The target is DNA protection during starvation protein 1 from Blastopirellula, or possibly one domain of it: MTDHGAVKELGKLLADFAVFYQKLRGYHWNVVGKDFFPLHAKFEELYVAAAESIDEIAERIRGLGGNPPCTLAEFLKLTTLVEDNSQASAEAMVANLHADMGKLNDHVKKVHTHAEEIGDTGTVIILEDFIVSLEKERWMLSSYLQT

The starting design is a 94-residue minibinder: DVSEEDVDAMVEEIEKLDLKGQYEKAKEIMKKAYENEDEIEYALLVLVKFYEKLGGNANDANSVLANVEKGRYSEDDLEAILFLIKKKIEKKEQ

The predicted pose of the binder on its target:
Amino acid sequence: MTDHGAVKELGKLLADFAVFYQKLRGYHWNVVGKDFFPLHAKFEELYVAAAESIDEIAERIRGLGGNPPCTLAEFLKLTTLVEDNSQASAEAMVANLHADMGKLNDHVKKVHTHAEEIGDTGTVIILEDFIVSLEKERWMLSSYLQT
Amino acid sequence: DVSEEDVDAMVEEIEKLDLKGQYEKAKEIMKKAYENEDEIEYALLVLVKFYEKLGGNANDANSVLANVEKGRYSEDDLEAILFLIKKKIEKKEQ
């Protein structure tokens, strides 16, 4: 039995997206203040996109012959992100997501480098799309914070 | 290991400055941490405590502090707390 490409590293990345996804849902539920309507909608847009990314990573793992981690306990064990159950201000929620997207993008880039080294072209293609999307969303969050 | 006394002393130095100086000092502390990874934890603790002294909601820093506690902090956490400081200072300047 051989290690199938990026399966182990994709599992770790999947856990990060799962924790990020749940943080977005919590922020969607708990955001208050003058920016409620645009942020409530934006956080939902982001967690819908995160759910799609989770599915794509998990199915890529299956396509490589692996088994994705699939319990909350496994996600919490594997993730490099921290949970947030606080009543943070709307601005702090956006700042925290901006930081998380930076960490997530760095993690995506590390797995991308590994996938390139081993010739896993299908994983490379998926991860390049994630990099473009994360950088775009970070710019949008940065624009909110800087204005 | 980061000293609480050193953190408190730096926060007191920052508070002596006018608002423009406070923001510039916060940016300087962040820049020093970019130049030396060993300074990131100290910088985060200083900037979080300063944010709270500015009247910032303590809950706003929970994610940053959790990253420090678990050793998962990075330069991205510095950027997050600096954004919050900037917003607090801008609000005080009206």

The binder's fourth and fifth helices, with the loop between them, face a partly helical target surface spanning T79 to D106 and R138 to T147. All structures and binding outcomes here are computed, not measured.

Were the binder to carry N62T/L84A, how would it fare relative to the starting design? Its N62 grazes the target's D84, and its L84 rests on the target's E91 and A92.

Result: Likely far worse, with no reliable predicted pose. Shrinking the leucine may leave a gap, though either mutation could be responsible.

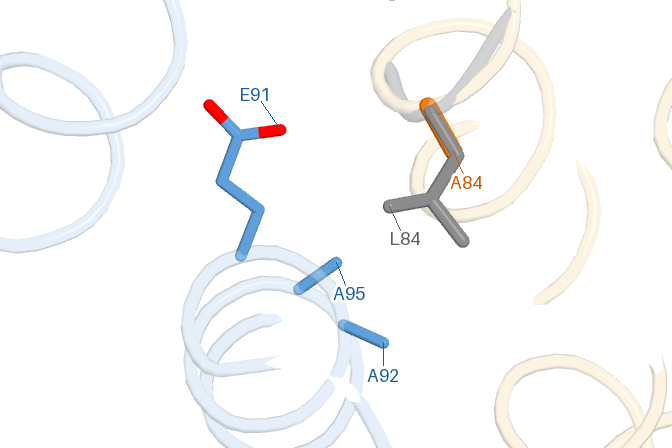
L84A, laid onto the earlier pose, near target E91, A92 and A95, with old side chains gray, new ones orange and target residues blue. The close-ups each come from a single predicted structure, whose polar contacts are dashed; only those that persist from model to model count as bonds in the text.

Does D60Y/D76Q make binding tighter or looser? Binder D60 hydrogen-bonds to target S89 and touches A92. Binder D76 lies on target A99 and G102, forming a salt bridge with R138 close to the like-charged D106.

Result: Much looser, by prediction, and no dependable pose emerges. A bulky tyrosine may be unable to replace the short aspartate's hydrogen bonds, but its effect is not isolated.

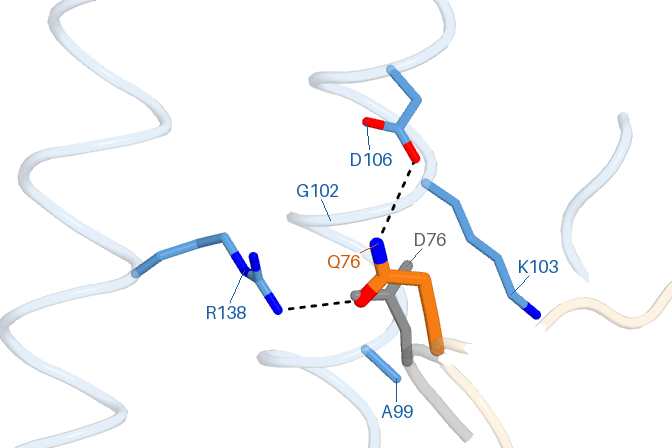
D76Q with target A99, G102, K103, D106 and R138.

Does A66D/K87E strengthen or weaken the complex? Binder A66 touches target V82, while binder K87 lies against target E91 and hydrogen-bonds to the backbone of L145 and T147.

Result: It is predicted to weaken it greatly, leaving the pose uncertain. Placing a charge against valine could be costly, as could losing the lysine's hydrogen bonds.

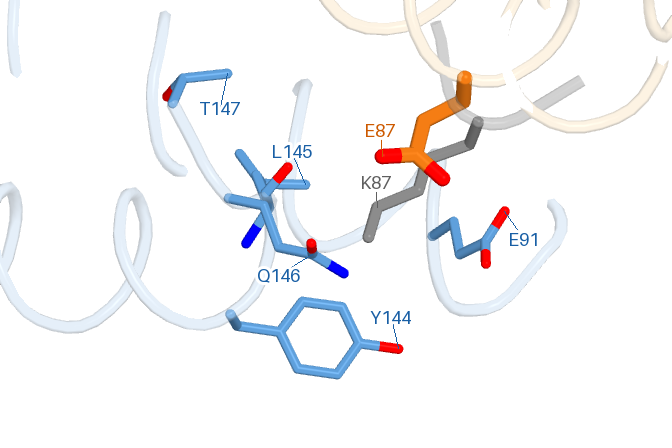
K87E with target E91 and Y144 through T147.

How would N67Q/R72K fare against the starting design? Binder N67 touches target V82 and hydrogen-bonds to K103. Binder R72, in the loop, rests on target T80 and hydrogen-bonds to the T79 and L81 backbone and, through its own backbone, to K103.

Result: Likely better, so this becomes the best design so far. Q67 keeps the same partners, while K72 gives up target L81 and touches V82. Binder N59 gains a hydrogen bond to the target's Q87 backbone, and binder A66 loses its packing. These modest exchanges do not clearly explain the gain.

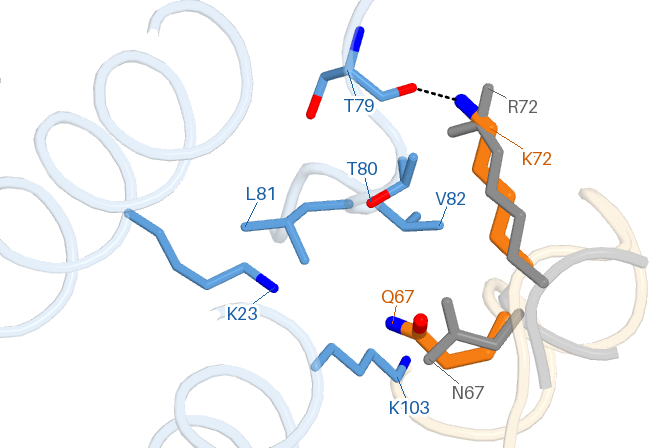
N67Q/R72K with target K23, T79 through V82, and K103.

With D76E/D77R, is binding tighter or looser than in the best design so far? Binder D76 still pairs with target R138, and binder D77 with target K103.

Result: Far looser in the model, and the pose shifts. E76 trades target R138 for K103 and sits near the acidic D100, while R77 only brushes target D84 and N96. The charge reversal at 77 probably upsets the pairing around K103, which also loses its bond to binder Q67.

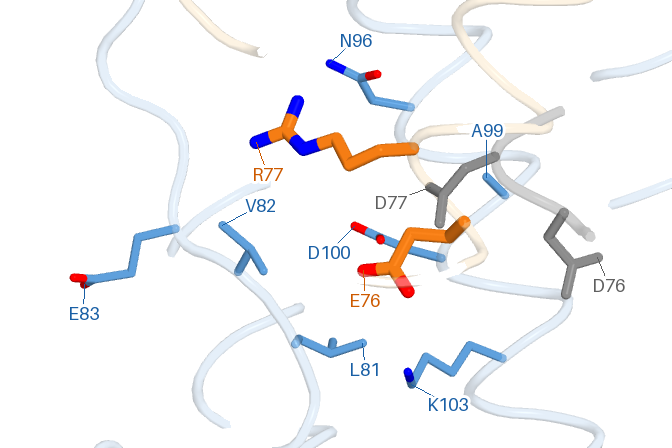
D76E/D77R with target L81, V82, E83, N96, A99, D100 and K103.

Does S63I/D76N strengthen or weaken the complex? Binder S63 now hydrogen-bonds to target D84, and binder D76 sits between target R138 and D106.

Result: It is predicted to strengthen it greatly, and both mutations are kept. I63 nestles against target D84, A88, A92 and N96. N76 lies on target A99, G102 and K103 and hydrogen-bonds to both D106 and R138. Fuller packing and relief of charge repulsion plausibly both contribute.

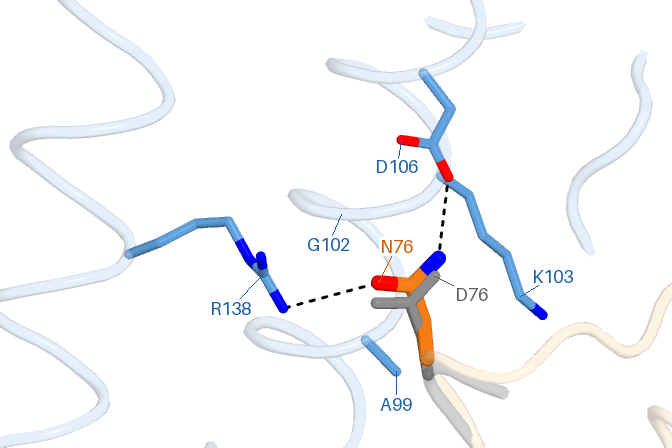
D76N with target A99, G102, K103, D106 and R138.

Were the binder to carry K72R/F83R, how would it compare? Its K72 bonds to the target's T79 backbone and K103 and touches T80 and V82. Its F83 rests on target L145 and T147.

Result: Likely worse, so neither is kept. R72 regains the bond to target L81, and R83 lies on target S142 and L145, while binder N59 loses hold of target S86. A charged group may suit the leucine less well than a ring does, though the return to R72 could also matter.

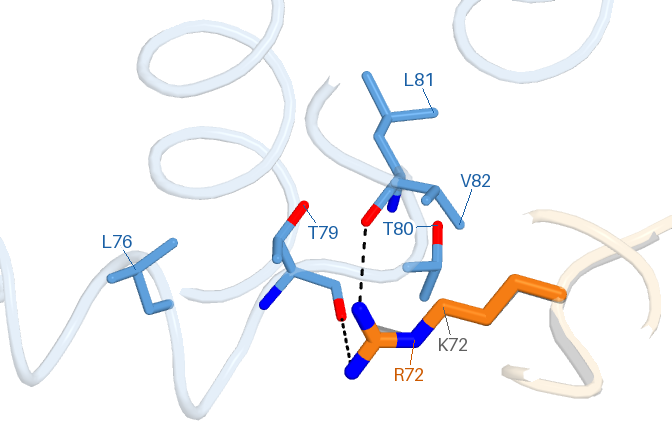
K72R with target L76 and T79 through V82.

Does A66S/Q67D bind more tightly or more loosely? Binder A66 only skims target V82, and binder Q67 touches V82 and hydrogen-bonds to K103.

Result: Neither; predicted binding is about the same, and the design stays as it was. S66 remains marginal. D67 forms a salt bridge with target K103 but approaches D100, so attraction and repulsion may cancel.

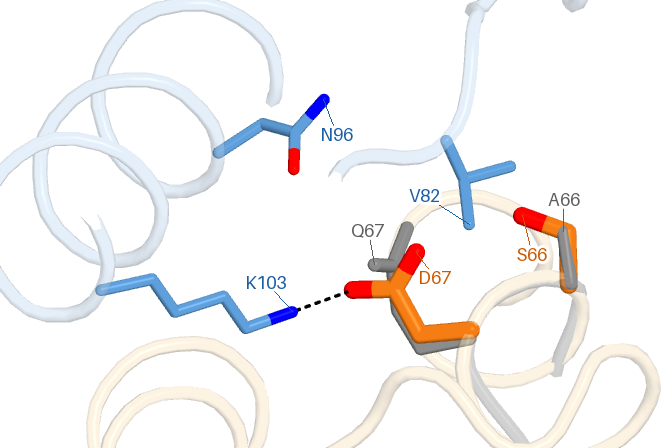
A66S/Q67D with target V82, N96 and K103.

Does N76Y/A80G strengthen or weaken the complex? Binder N76 hydrogen-bonds to target D106 and R138, and binder A80 touches target A95.

Result: It does neither in the model and is not adopted. Y76 spreads over target A99, G102, K103, D106 and R138, keeping the hydrogen bond to D106, while G80 nearly loses target A95. Extra packing at one position may offset the loss at the other.

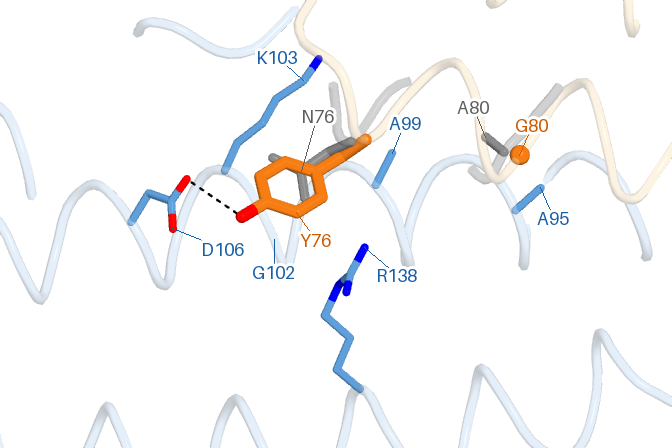
N76Y/A80G with target A95, A99, G102, K103, D106 and R138.

How would K70E/K87E fare? Binder K70 lies against target V82, and binder K87 by now makes only faint contact with target E91.

Result: Likely on par, so both lysines stay. E70 still touches target V82, suggesting that the side chain's carbon stem matters more than its charge. E87 has no lasting contact. K87E is tolerated here, so its earlier showing may reflect A66D or the bonds the lysine then made.

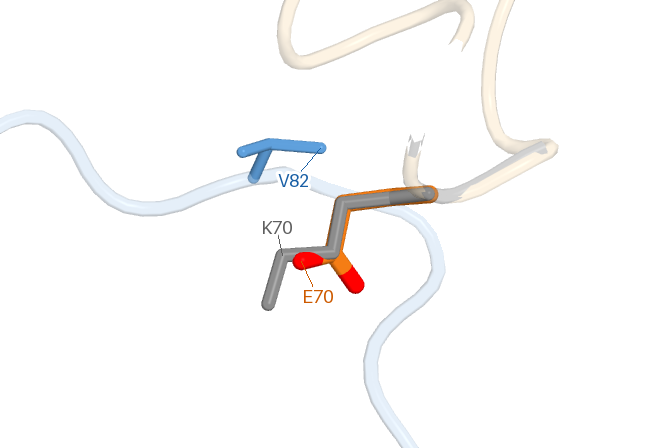
K70E with target V82.

Is binding tighter or looser with F83L/K87R? Binder F83 rests on target L145 and T147, and binder K87 just reaches target E91.

Result: Tighter, by prediction, and the pair is carried forward. L83 fits against target H98 and L145. R87 lies along target E91 and T147 and hydrogen-bonds to the Y144 and L145 backbone, while binder E90 gains a bond to target T147. Arginine's long reach and multiple donors seem suited to this chain end, although the leucine may share the credit.

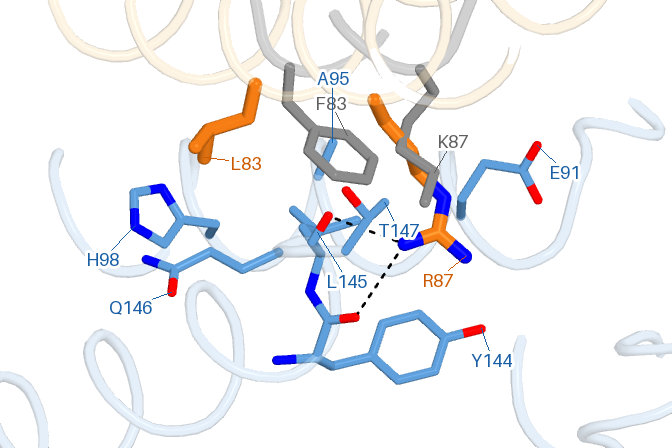
F83L/K87R with target E91, A95, H98 and Y144 through T147.

Does E79N/E90T strengthen or weaken the complex? Binder E79 touches target H98 and forms a salt bridge with R138, and binder E90 hydrogen-bonds to target T147.

Result: Neither, according to the prediction, and the glutamates remain. N79 hardly reaches target R138, and T90 makes no consistent contact. The lost bonds may be worth little, perhaps because water competes for them.

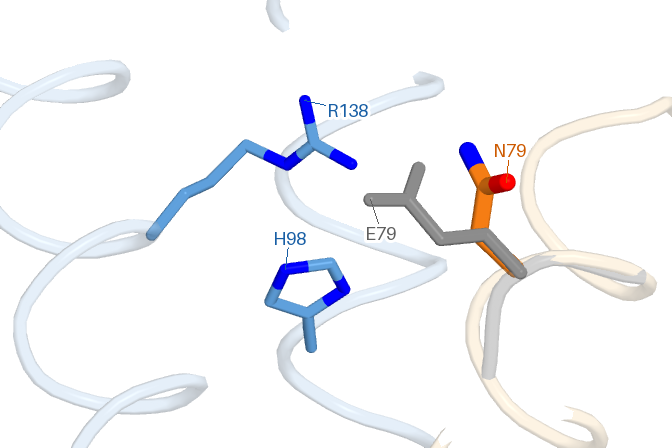
E79N with target H98 and R138.

Were the binder to carry K70A/L84R, how would it fare against the best design so far? Its K70 touches target V82, and its L84 covers target E91, A92 and A95.

Result: Likely far worse. A70 scarcely reaches target V82, and R84 keeps target A92 and A95 but leaves E91. Binder I63 loses target A92, and a new salt bridge from binder R87 to target E91 does not compensate. The alanine patch probably favors a hydrophobic partner, though both trials replacing L84 also carry another mutation.

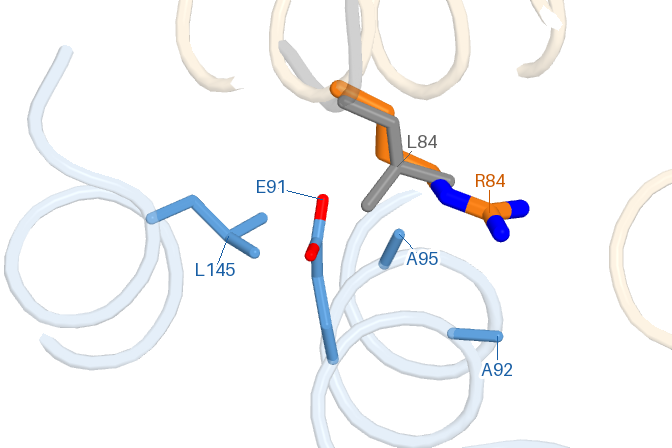
L84R with target E91, A92, A95 and L145.

Does N57P/V64Y give tighter or looser binding? Binder N57, in a loop, brushes target S89, and binder V64 has no regular contact with the target.

Result: Tighter in the model, making this the best design so far. P57 makes no steady contact, and Y64 only grazes target A95 and N96. Elsewhere, binder N59 adds a bond through its backbone to target S86, and binder R87 gains a salt bridge with target E91 and packing against L145. The benefit may be indirect, perhaps from a stiffer loop or better-seated helices.

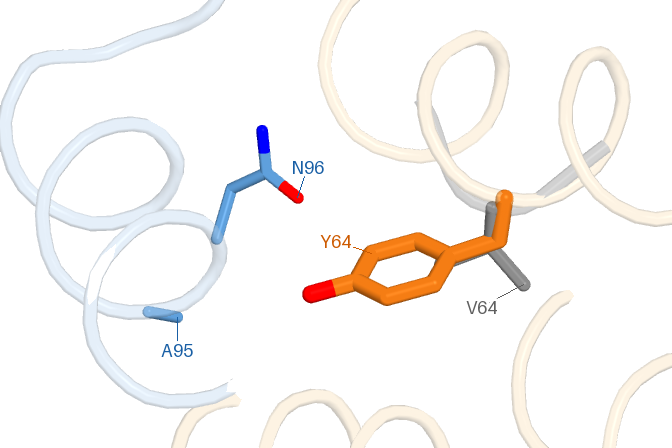
V64Y with target A95 and N96.

Does K72Y/Y73R strengthen or weaken the complex? Binder K72 hydrogen-bonds to the target's T79 backbone and touches T80 and V82, while binder Y73 skims target K103.

Result: It is predicted to weaken it, so neither is kept. Y72 retains the packing but loses the hydrogen bond, and R73 finds no stable partner. Binder I63 also slips off target A88 and A92, suggesting that the loop helps position the neighboring helix.

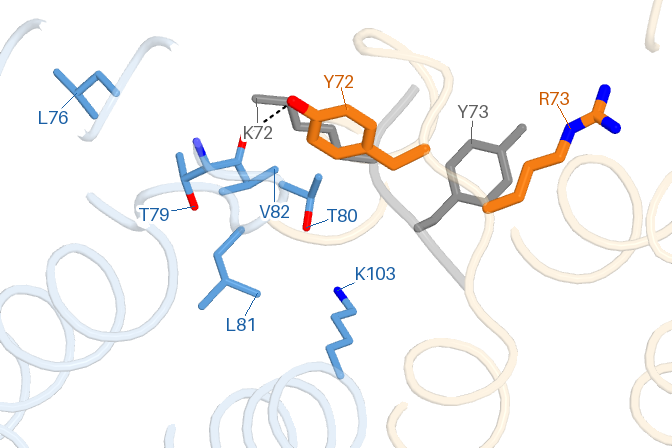
K72Y/Y73R with target L76, T79 through V82, and K103.

The overall best design carries N57P/S63I/V64Y/N67Q/R72K/D76N/F83L/K87R and has a confidently modelled interface, with predicted binding far better than at the start: DVSEEDVDAMVEEIEKLDLKGQYEKAKEIMKKAYENEDEIEYALLVLVKFYEKLGGPANDANIYLAQVEKGKYSENDLEAILLLIKRKIEKKEQ

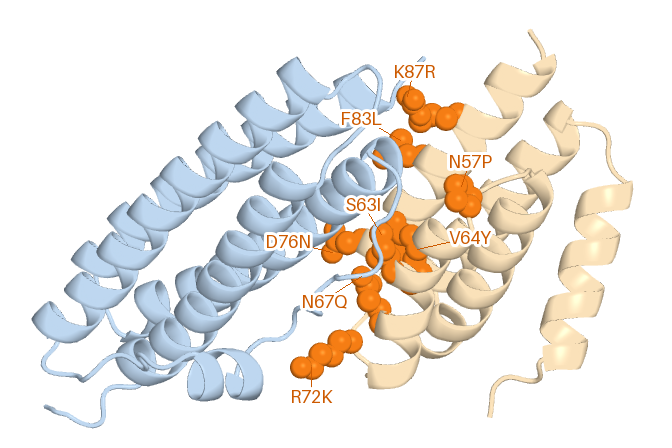
The final complex, with the target pale blue, the binder pale orange and side chains that differ from the start as orange spheres.

What does this target want from a binder? Every trial changes a pair of residues, so individual preferences are inferred. The predictions favor a hydrophobic center, with binder I63 on target A88 and A92, binder L84 on target A92 and A95, and binder L83 on target H98 and L145.

Around it they favor polar anchors: binder N59 at target S86 and Q87, D60 at target S89, Q67 and D77 at target K103, K72 at the target's T79 backbone, and R87 at target E91 and the chain end. Binder position 76 seems to suit an uncharged side chain that hydrogen-bonds to target D106, and position 70 one long enough to reach target V82. P57 and Y64 appear helpful as a pair, while binder E79 and E90 seem replaceable.

The predictions argue against shrinking or charging binder L84, putting arginine at 77 or 83, placing tyrosine at 60 or 72, and setting aspartate at 66 against target V82.